The target, a gammaproteobacterial HPt domain-containing protein: MIIDRNRMRSMTKNNQKLISTVSQLFLNELPDMILNIEHAYQAANRDELANAVHRLKSGLGNFVTSDYYQEFSYIEMIARDNKPPIVPLDKWFDEWDHTKSKLDILSAELKEMAGI

The starting binder, a nanobody: EVQLLESGGGEVQPGGSLRLSCAASGFTFSDYPMSWYRQAPGKQREWVSTISNKGNTYYAESVKGRFTISRDNAKNTLYLQMSSLRAEDTAVYYCAKPKIVSVGAGINRPSSMYWGQGTLVTVKP

Predicted starting complex, target first:
């Protein structure tokens, strides 16, 4: 499971309308968050890359399991380029691509919870 | 069945303009970001531009300021307006739809995209 259903229900006080609203808002923004990350990658702008990953991670924080959230923490850390050993951008992209592929699973689970 | 059909390619002089179209069918067009890619002879397919489901636009540095991506969700059609064309823009241009919504630029996973057959743009030397 990618979604932490217990946390999501607790955060929204099990309010189905609120669950649906926050899920729809996230799903609507998700494509642009990914595009911003990959645009920063293509520009080789590591500060913006890390910041864009952080923004996606922050949006996920209330929905996802700790394990999945920590995948984004790792991806953010290796993007930032401020401590040796510096991870090459090619290697960063391999890690990102693996973690990114699970977002379609997340999208399907959020649609299920939102009733859409 | 997802289908993407590009049109509008042709020969043009340097500094000229072309408008490419991509007719899309077999999916809810408005739910997906849509992209243009190109492949010059002997080179790898490269990302050109993406327009998100919300209409936000993204461009490769090499085309920024010269190309404009747009979409008409009512007609299920993606567009690329190209201006100030240069010899290095000569390529087959492909319309692309991600198989999963999260595939942004598709740089490292060509198999993650549905592709059209392409339309050839030739900018004469």
């Amino acid at each position: 499971m990618i979604i932490d259903r217990n946390r999501m229900r607790s955060m929204t006080k099990n309010n189905q309308k609120l669950i649906s609203t926050v899920s729809q808002l996230f799903l609507n923004e998700l494509p642009d968050m990914i595009l911003n990350i990959e645009h920063a990658y293509q520009a080789a702008n590591r500060d913006e890359l890390a910041n864009a990953v952080h923004r996606l991670k922050s949006g996920l924080g209330n929905f996802v399991t700790s394990d999945y959230y920590q995948e984004f923490s790792y991806i953010e850390m290796i993007a930032r380029d401020n401590k040796p050993p510096i991870v090459p951008l090619d290697k960063w992209f391999d890690e990102w691509d693996h973690t990114k592929s699970k977002l379609d699973i997340l999208s399907a689970e959020l649609k299920e919870m939102a009733g859409i | 069945e997802v289908q993407l059909l590009e049109s509008g390619g042709g020969e043009v002089q340097p500094g000229g303009s072309l408008r490419l179209s991509c007719a899309a069918s077999g999916f809810t067009f408005s739910d997906y970001p849509m992209s243009w890619y190109r492949q010059a002879p002997g080179k790898q397919r490269e990302w050109v531009s993406t327009i998100s489901n919300k209409g936000n636009t993204y461009y490769a540095e090499s085309v920024k300021g010269r190309f404009t991506i747009s979409r008409d969700n009512a007609k299920n059609t993606l567009y690329l307006q190209m201006s100030s064309l240069r010899a290095e823009d000569t390529a087959v241009y492909y319309c692309a739809k991600p198989k999963i919504v999260s595939v942004g630029a598709g740089i490292n996973r060509p198999s993650s995209m549905y592709w059209g057959q392409g339309t050839l743009v030739t900018v004469k030397p």

The site lies on the target's helices, where nonpolar P31, I34 and L35 sit among acidic residues such as D32, E38, D97 and D104. The nanobody meets it mainly through its CDR2 and CDR3 loops. All structures and outcomes here are computed, not measured. Edits are always to the binder, and numbering runs sequentially along each chain, with no antibody scheme.

## Positions 104 and 109

What does G104→L + R109→T do in CDR3, where G104 grazes target I34 and L35 and R109 forms a salt bridge with target D97? The design ranks far below the start, with no reliable pose. Crowding by leucine or the lost charge pair could be responsible.

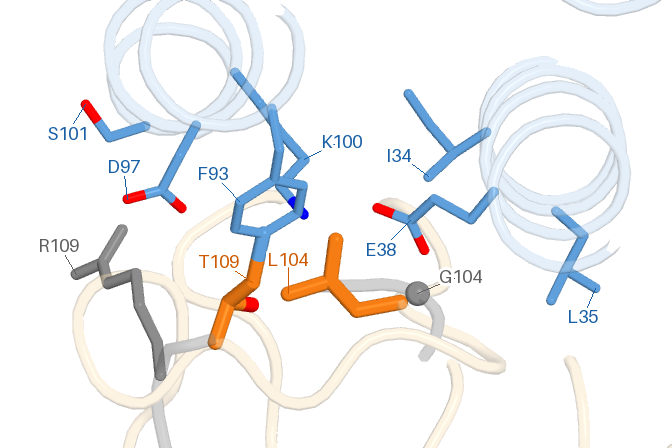
G104→L + R109→T near target I34, L35 and D97, with old side chains gray, new ones orange and target residues blue. Here and below, any dashes link polar atoms that lie close in one sampled model; the description keeps to bonds found in a majority of the models.

## Positions 53 and 106

N53 in CDR2 rests against target P31, while G106 in CDR3 skims target E38. How does N53→D + G106→Q fare? It is expected to hurt badly, and no convincing complex emerges. An added acid may be unwelcome on this acidic surface.

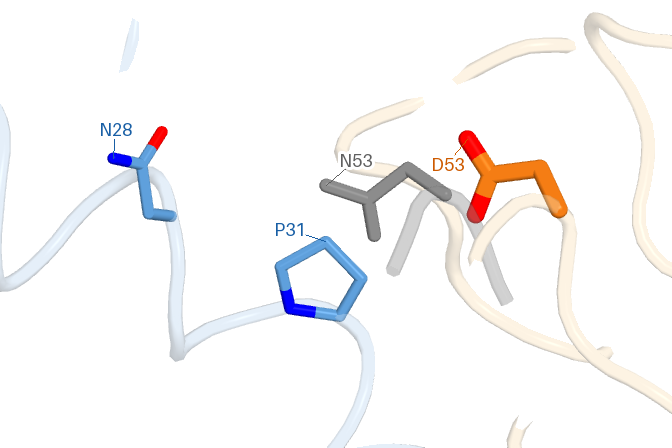
N53→D beside target N28 and P31.

## Positions 59, 101 and 107

What about Y59→F + V101→K + I107→D? Y59 brushes target H39, V101 meets target P31, and I107 leans on target Y41 and Q42. This design ranks lower. The pose shifts, F59 and K101 hold no lasting contact, and D107 just reaches target K100. Charged replacements probably sacrifice useful nonpolar packing.

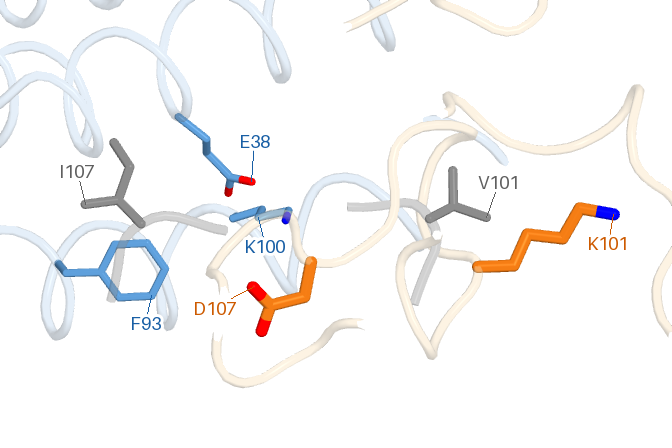
V101→K + I107→D near target E38, F93 and K100, with the old binder laid onto the new pose.

## Positions 58 and 108

Y58 in CDR2 hydrogen-bonds to target D32 and lies against target L35 and H39, while N108 has no regular partner. Where does Y58→N + N108→D land? Far lower, without a dependable pose. Asparagine likely lacks the ring's reach and surface.

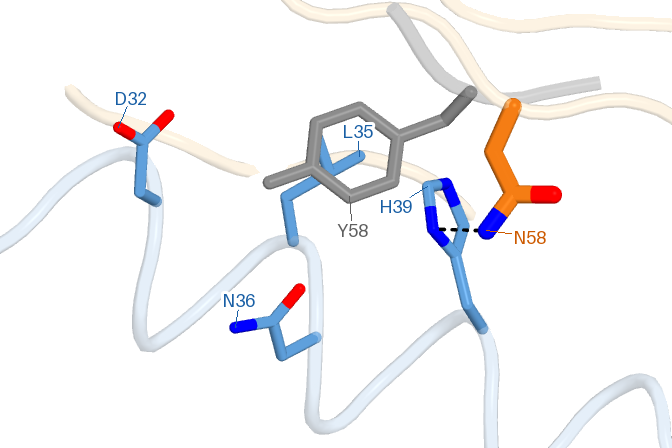
Y58→N among target D32, L35 and H39.

## Positions 54 and 58

And K54→A + Y58→D? K54 touches target N28 and pairs with target E29, and Y58 bonds to target D32. These edits are expected to hurt greatly. The binder cannot be placed reliably, perhaps because it loses a salt bridge and brings an acid toward target D32.

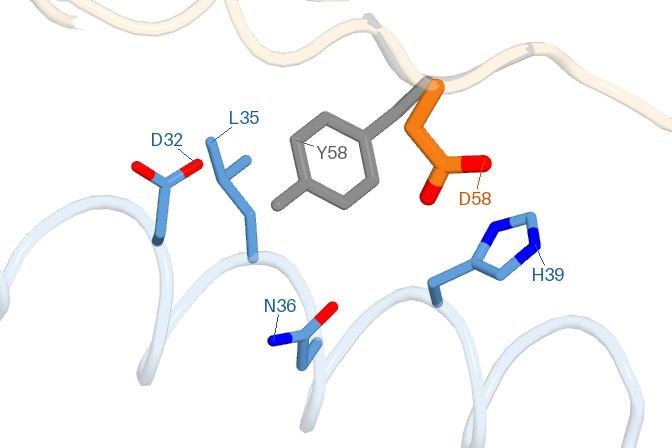
Y58→D on the earlier pose, near target D32, L35 and H39.

## Positions 54 and 109

K54 and R109 form salt bridges with target E29 and D97, respectively. What follows from K54→Y + R109→E? The design ranks much lower, its placement uncertain. Removing positive charges while adding a negative one plausibly suits this site poorly.

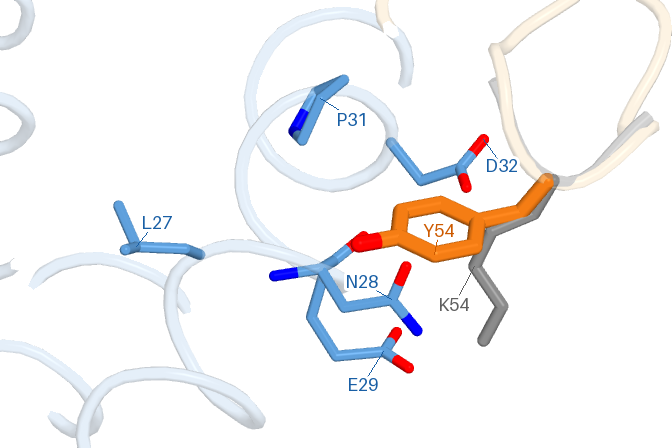
K54→Y on the earlier pose, near target N28, E29 and D32.

## Positions 58, 100 and 109

Does Y58→W + I100→L + R109→E help or hurt? Y58 bonds to target D32, I100 contacts target D104, and R109 pairs with target D97. It is expected to hurt. W58 keeps the ring packing but bonds to target N36 instead, L100 scarcely reaches target D104, and E109 faces the like charge of target D97. That repulsion may contribute.

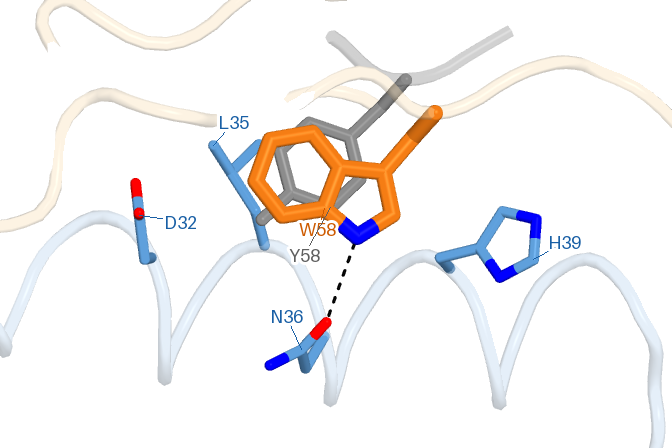
Y58→W against target D32, L35, N36 and H39.

## Positions 52, 58 and 99

S52 and Y58 both hydrogen-bond to target D32, and K99 makes no sustained contact. How does S52→D + Y58→F + K99→S compare? It ranks far lower and finds no clear pose. Target D32 would lose hydroxyl partners and gain an acidic neighbor, a likely penalty.

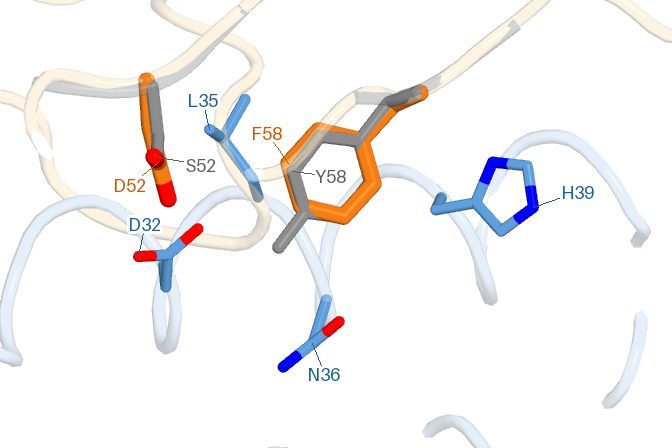
S52→D + Y58→F on the earlier pose, around target D32 and L35.

## Positions 54 and 108

What happens with K54→N + N108→G, given that K54 pairs with target E29 and N108 has no consistent partner? The design ranks higher and becomes the current lead. N54 hydrogen-bonds to target N28 and D32, G108 grazes target E38 and F93, and the backbone of binder Y59 bonds to target H39. Close polar contacts may outweigh the salt bridge, though glycine's flexibility could also matter.

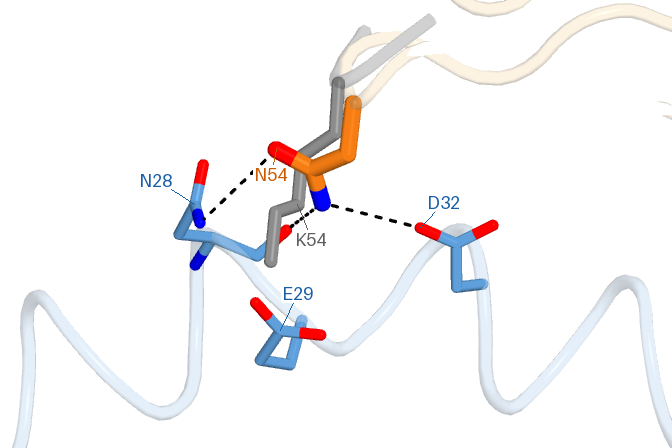
K54→N beside target N28, E29 and D32.

## Positions 50, 100 and 103

T50 sits against target L35, I100 against target D104, and V103 against target L103 and D104. What comes of T50→S + I100→E + V103→G? It is expected to help, and all three edits join the current lead. S50 and G103 make only glancing contacts, while E100 sits near target D104 despite their like charges. Binder S102 gains a hydrogen bond to target D104, but others are lost, so the contacts do not readily explain the gain.

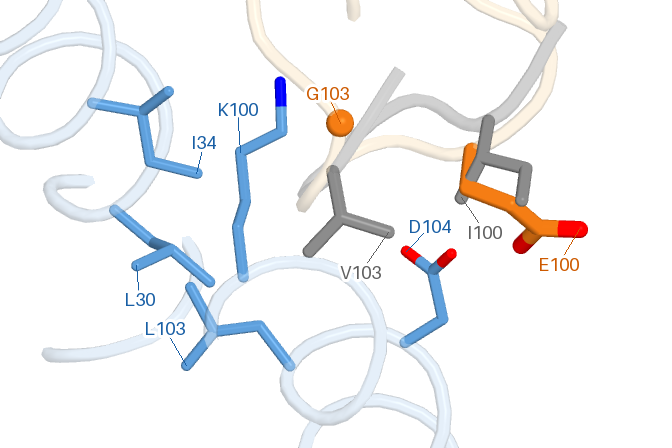
I100→E + V103→G near target I34, K100 and D104.

## Positions 58 and 107

How about Y58→F + I107→R? Y58 bonds to target D32, while I107 lies against target E38 and Q42, its backbone bonding to the former. The design ranks far below the current lead, with no trustworthy pose. The missing hydroxyl or a poorly fitting arginine could explain it.

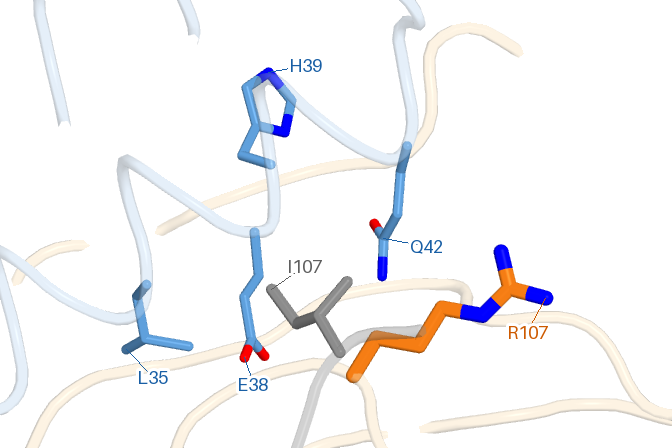
I107→R near target E38, H39 and Q42.

## Positions 50, 106 and 109

S50 and G106 lightly touch target L35 and E38, respectively, and R109 now engages target D90, F93 and D94. What does S50→Y + G106→D + R109→N bring? It is expected to hurt severely, leaving the pose unresolved. Crowding, repulsion from target E38 and a lost salt bridge are all plausible causes.

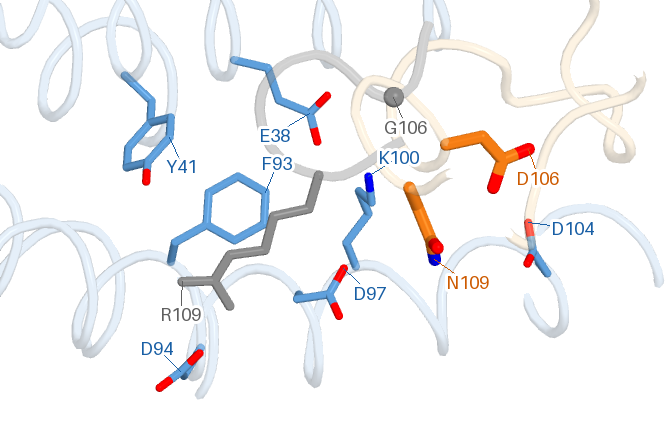
G106→D + R109→N on the earlier pose, near target E38, F93 and D94.

## Positions 53, 58 and 106

Where does N53→L + Y58→F + G106→F stand? N53 now hydrogen-bonds to target N28, Y58 bonds to target D32, and G106 skims target E38. It ranks much lower, and no credible complex appears. These nonpolar side chains cannot supply hydrogen bonds, which probably matters here.

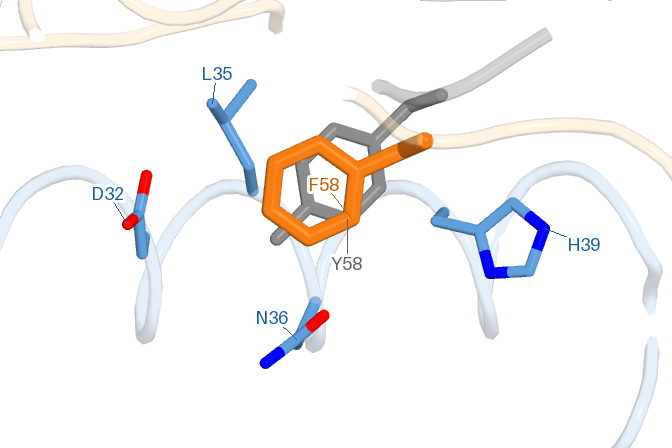
Y58→F beside target D32, L35 and H39.

## Positions 58 and 102

Y58 spans target D32 to H39, while S102 touches target L103 and hydrogen-bonds to target D104. What is the effect of Y58→L + S102→Y? The edits are expected to hurt a great deal, with no settled pose. Leucine gives up both ring and hydroxyl, and tyrosine may overfill serine's space.

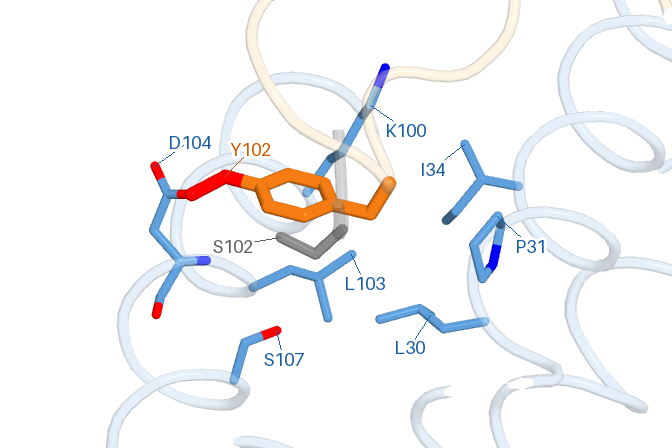
S102→Y among target L30, I34, L103 and D104.

## Positions 102 and 107

What of S102→K + I107→E, where S102 bonds to target D104 and I107 rests on target E38 and Q42? This design ranks far lower and lacks a reliable placement. Glutamate may repel target E38, and lysine may be too long for its spot.

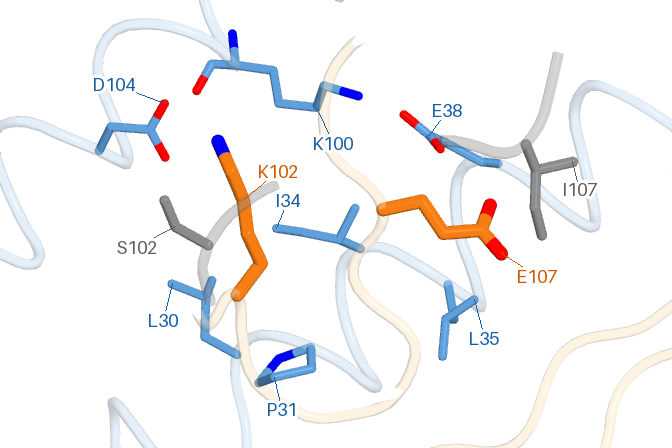
S102→K + I107→E on the earlier pose, near target I34, E38 and D104.

## Positions 33 and 102

P33 in CDR1 meets target P31, and S102 contacts target L103 and D104. How does P33→A + S102→N do? It ranks higher, giving a new current lead. A33 only brushes target L35, but N102 nestles against target L30 and I34 and hydrogen-bonds to target D104, S107 and the L103 backbone. The CDR3 backbone also gains bonds to target E38 and K100. Asparagine seems to seat the loop better, although alanine may share the credit.

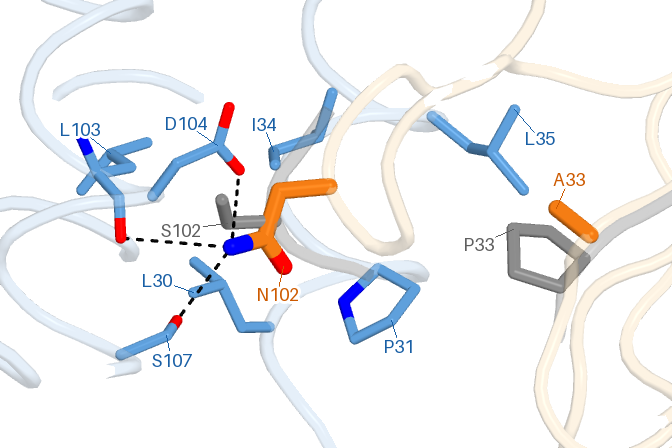
P33→A + S102→N near target P31, I34, D104 and S107.

## Positions 52 and 100

And S52→H + E100→D? S52 hydrogen-bonds to target D32, and E100 lies against target D104. The pair is expected to hurt sharply, with the pose left in doubt. Histidine may be too bulky where serine fits, though the shorter acid could contribute.

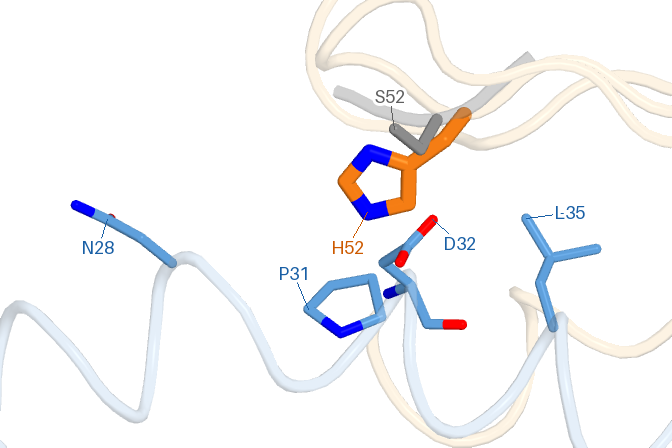
S52→H near target P31, D32 and L35.

## Positions 58 and 102 revisited

Y58 now hydrogen-bonds to target D32 and N36, and N102 to target L103, D104 and S107. What does Y58→F + N102→M do? The design ranks far lower. Both replacements still press against the target but make none of those bonds, and binder N53 lets go of target N28. Packing alone appears insufficient.

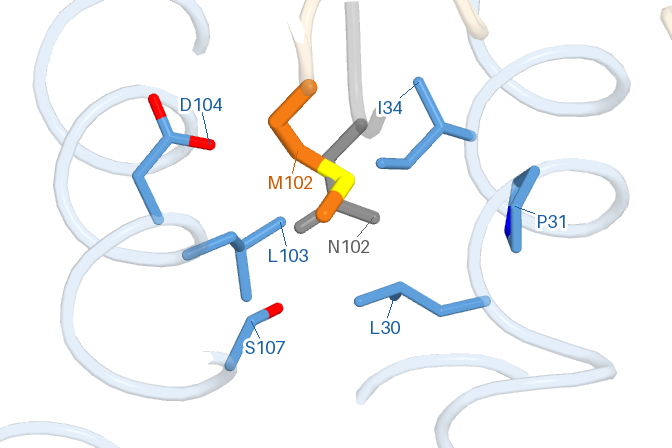
N102→M among target L30, I34, D104 and S107.

## What this target wants

The best design overall ranks far above the start and carries P33→A + T50→S + K54→N + I100→E + S102→N + V103→G + N108→G.

Its sequence: EVQLLESGGGEVQPGGSLRLSCAASGFTFSDYAMSWYRQAPGKQREWVSSISNNGNTYYAESVKGRFTISRDNAKNTLYLQMSSLRAEDTAVYYCAKPKEVNGGAGIGRPSSMYWGQGTLVTVKP

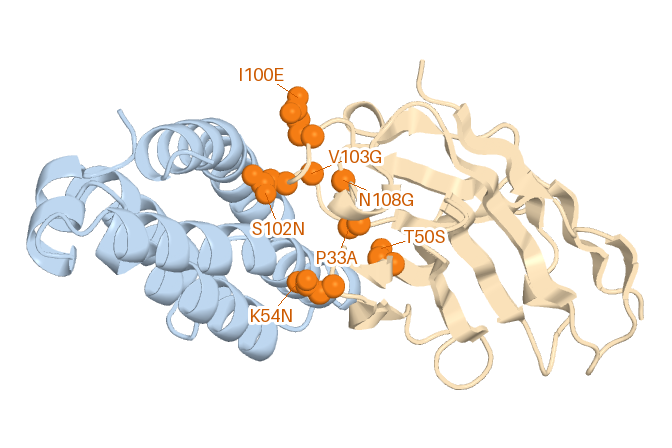
The final complex, with the target pale blue, the binder pale orange and side chains that differ from the start as orange spheres.

Because edits always come in groups, each position's role is an inference. In CDR2, the predictions favor compact hydrogen-bonding side chains: S52, N54 and N56 around target D32, with N53 and N54 meeting target N28. They also favor Y58, whose ring covers target L35 and H39 while its hydroxyl reaches target D32. Every design replacing it ranks lower.

In CDR3, they favor a modest polar side chain, N102, beside target D104 and S107, and small G103, A105 and G106, whose backbones bond to target K100 or E38. Nonpolar I107 lies against target Y41 and Q42, and positive R109 pairs with target D97.

The predictions disfavor bulk at binder positions 52, 102, 104 and 106, charge at 107, losing R109, and trading hydrogen bonds for nonpolar contact. Added acids usually accompany lower ranks, with binder E100 the exception. Overall, they favor a close polar fit to the target's acids, supported by a few well-placed packing side chains.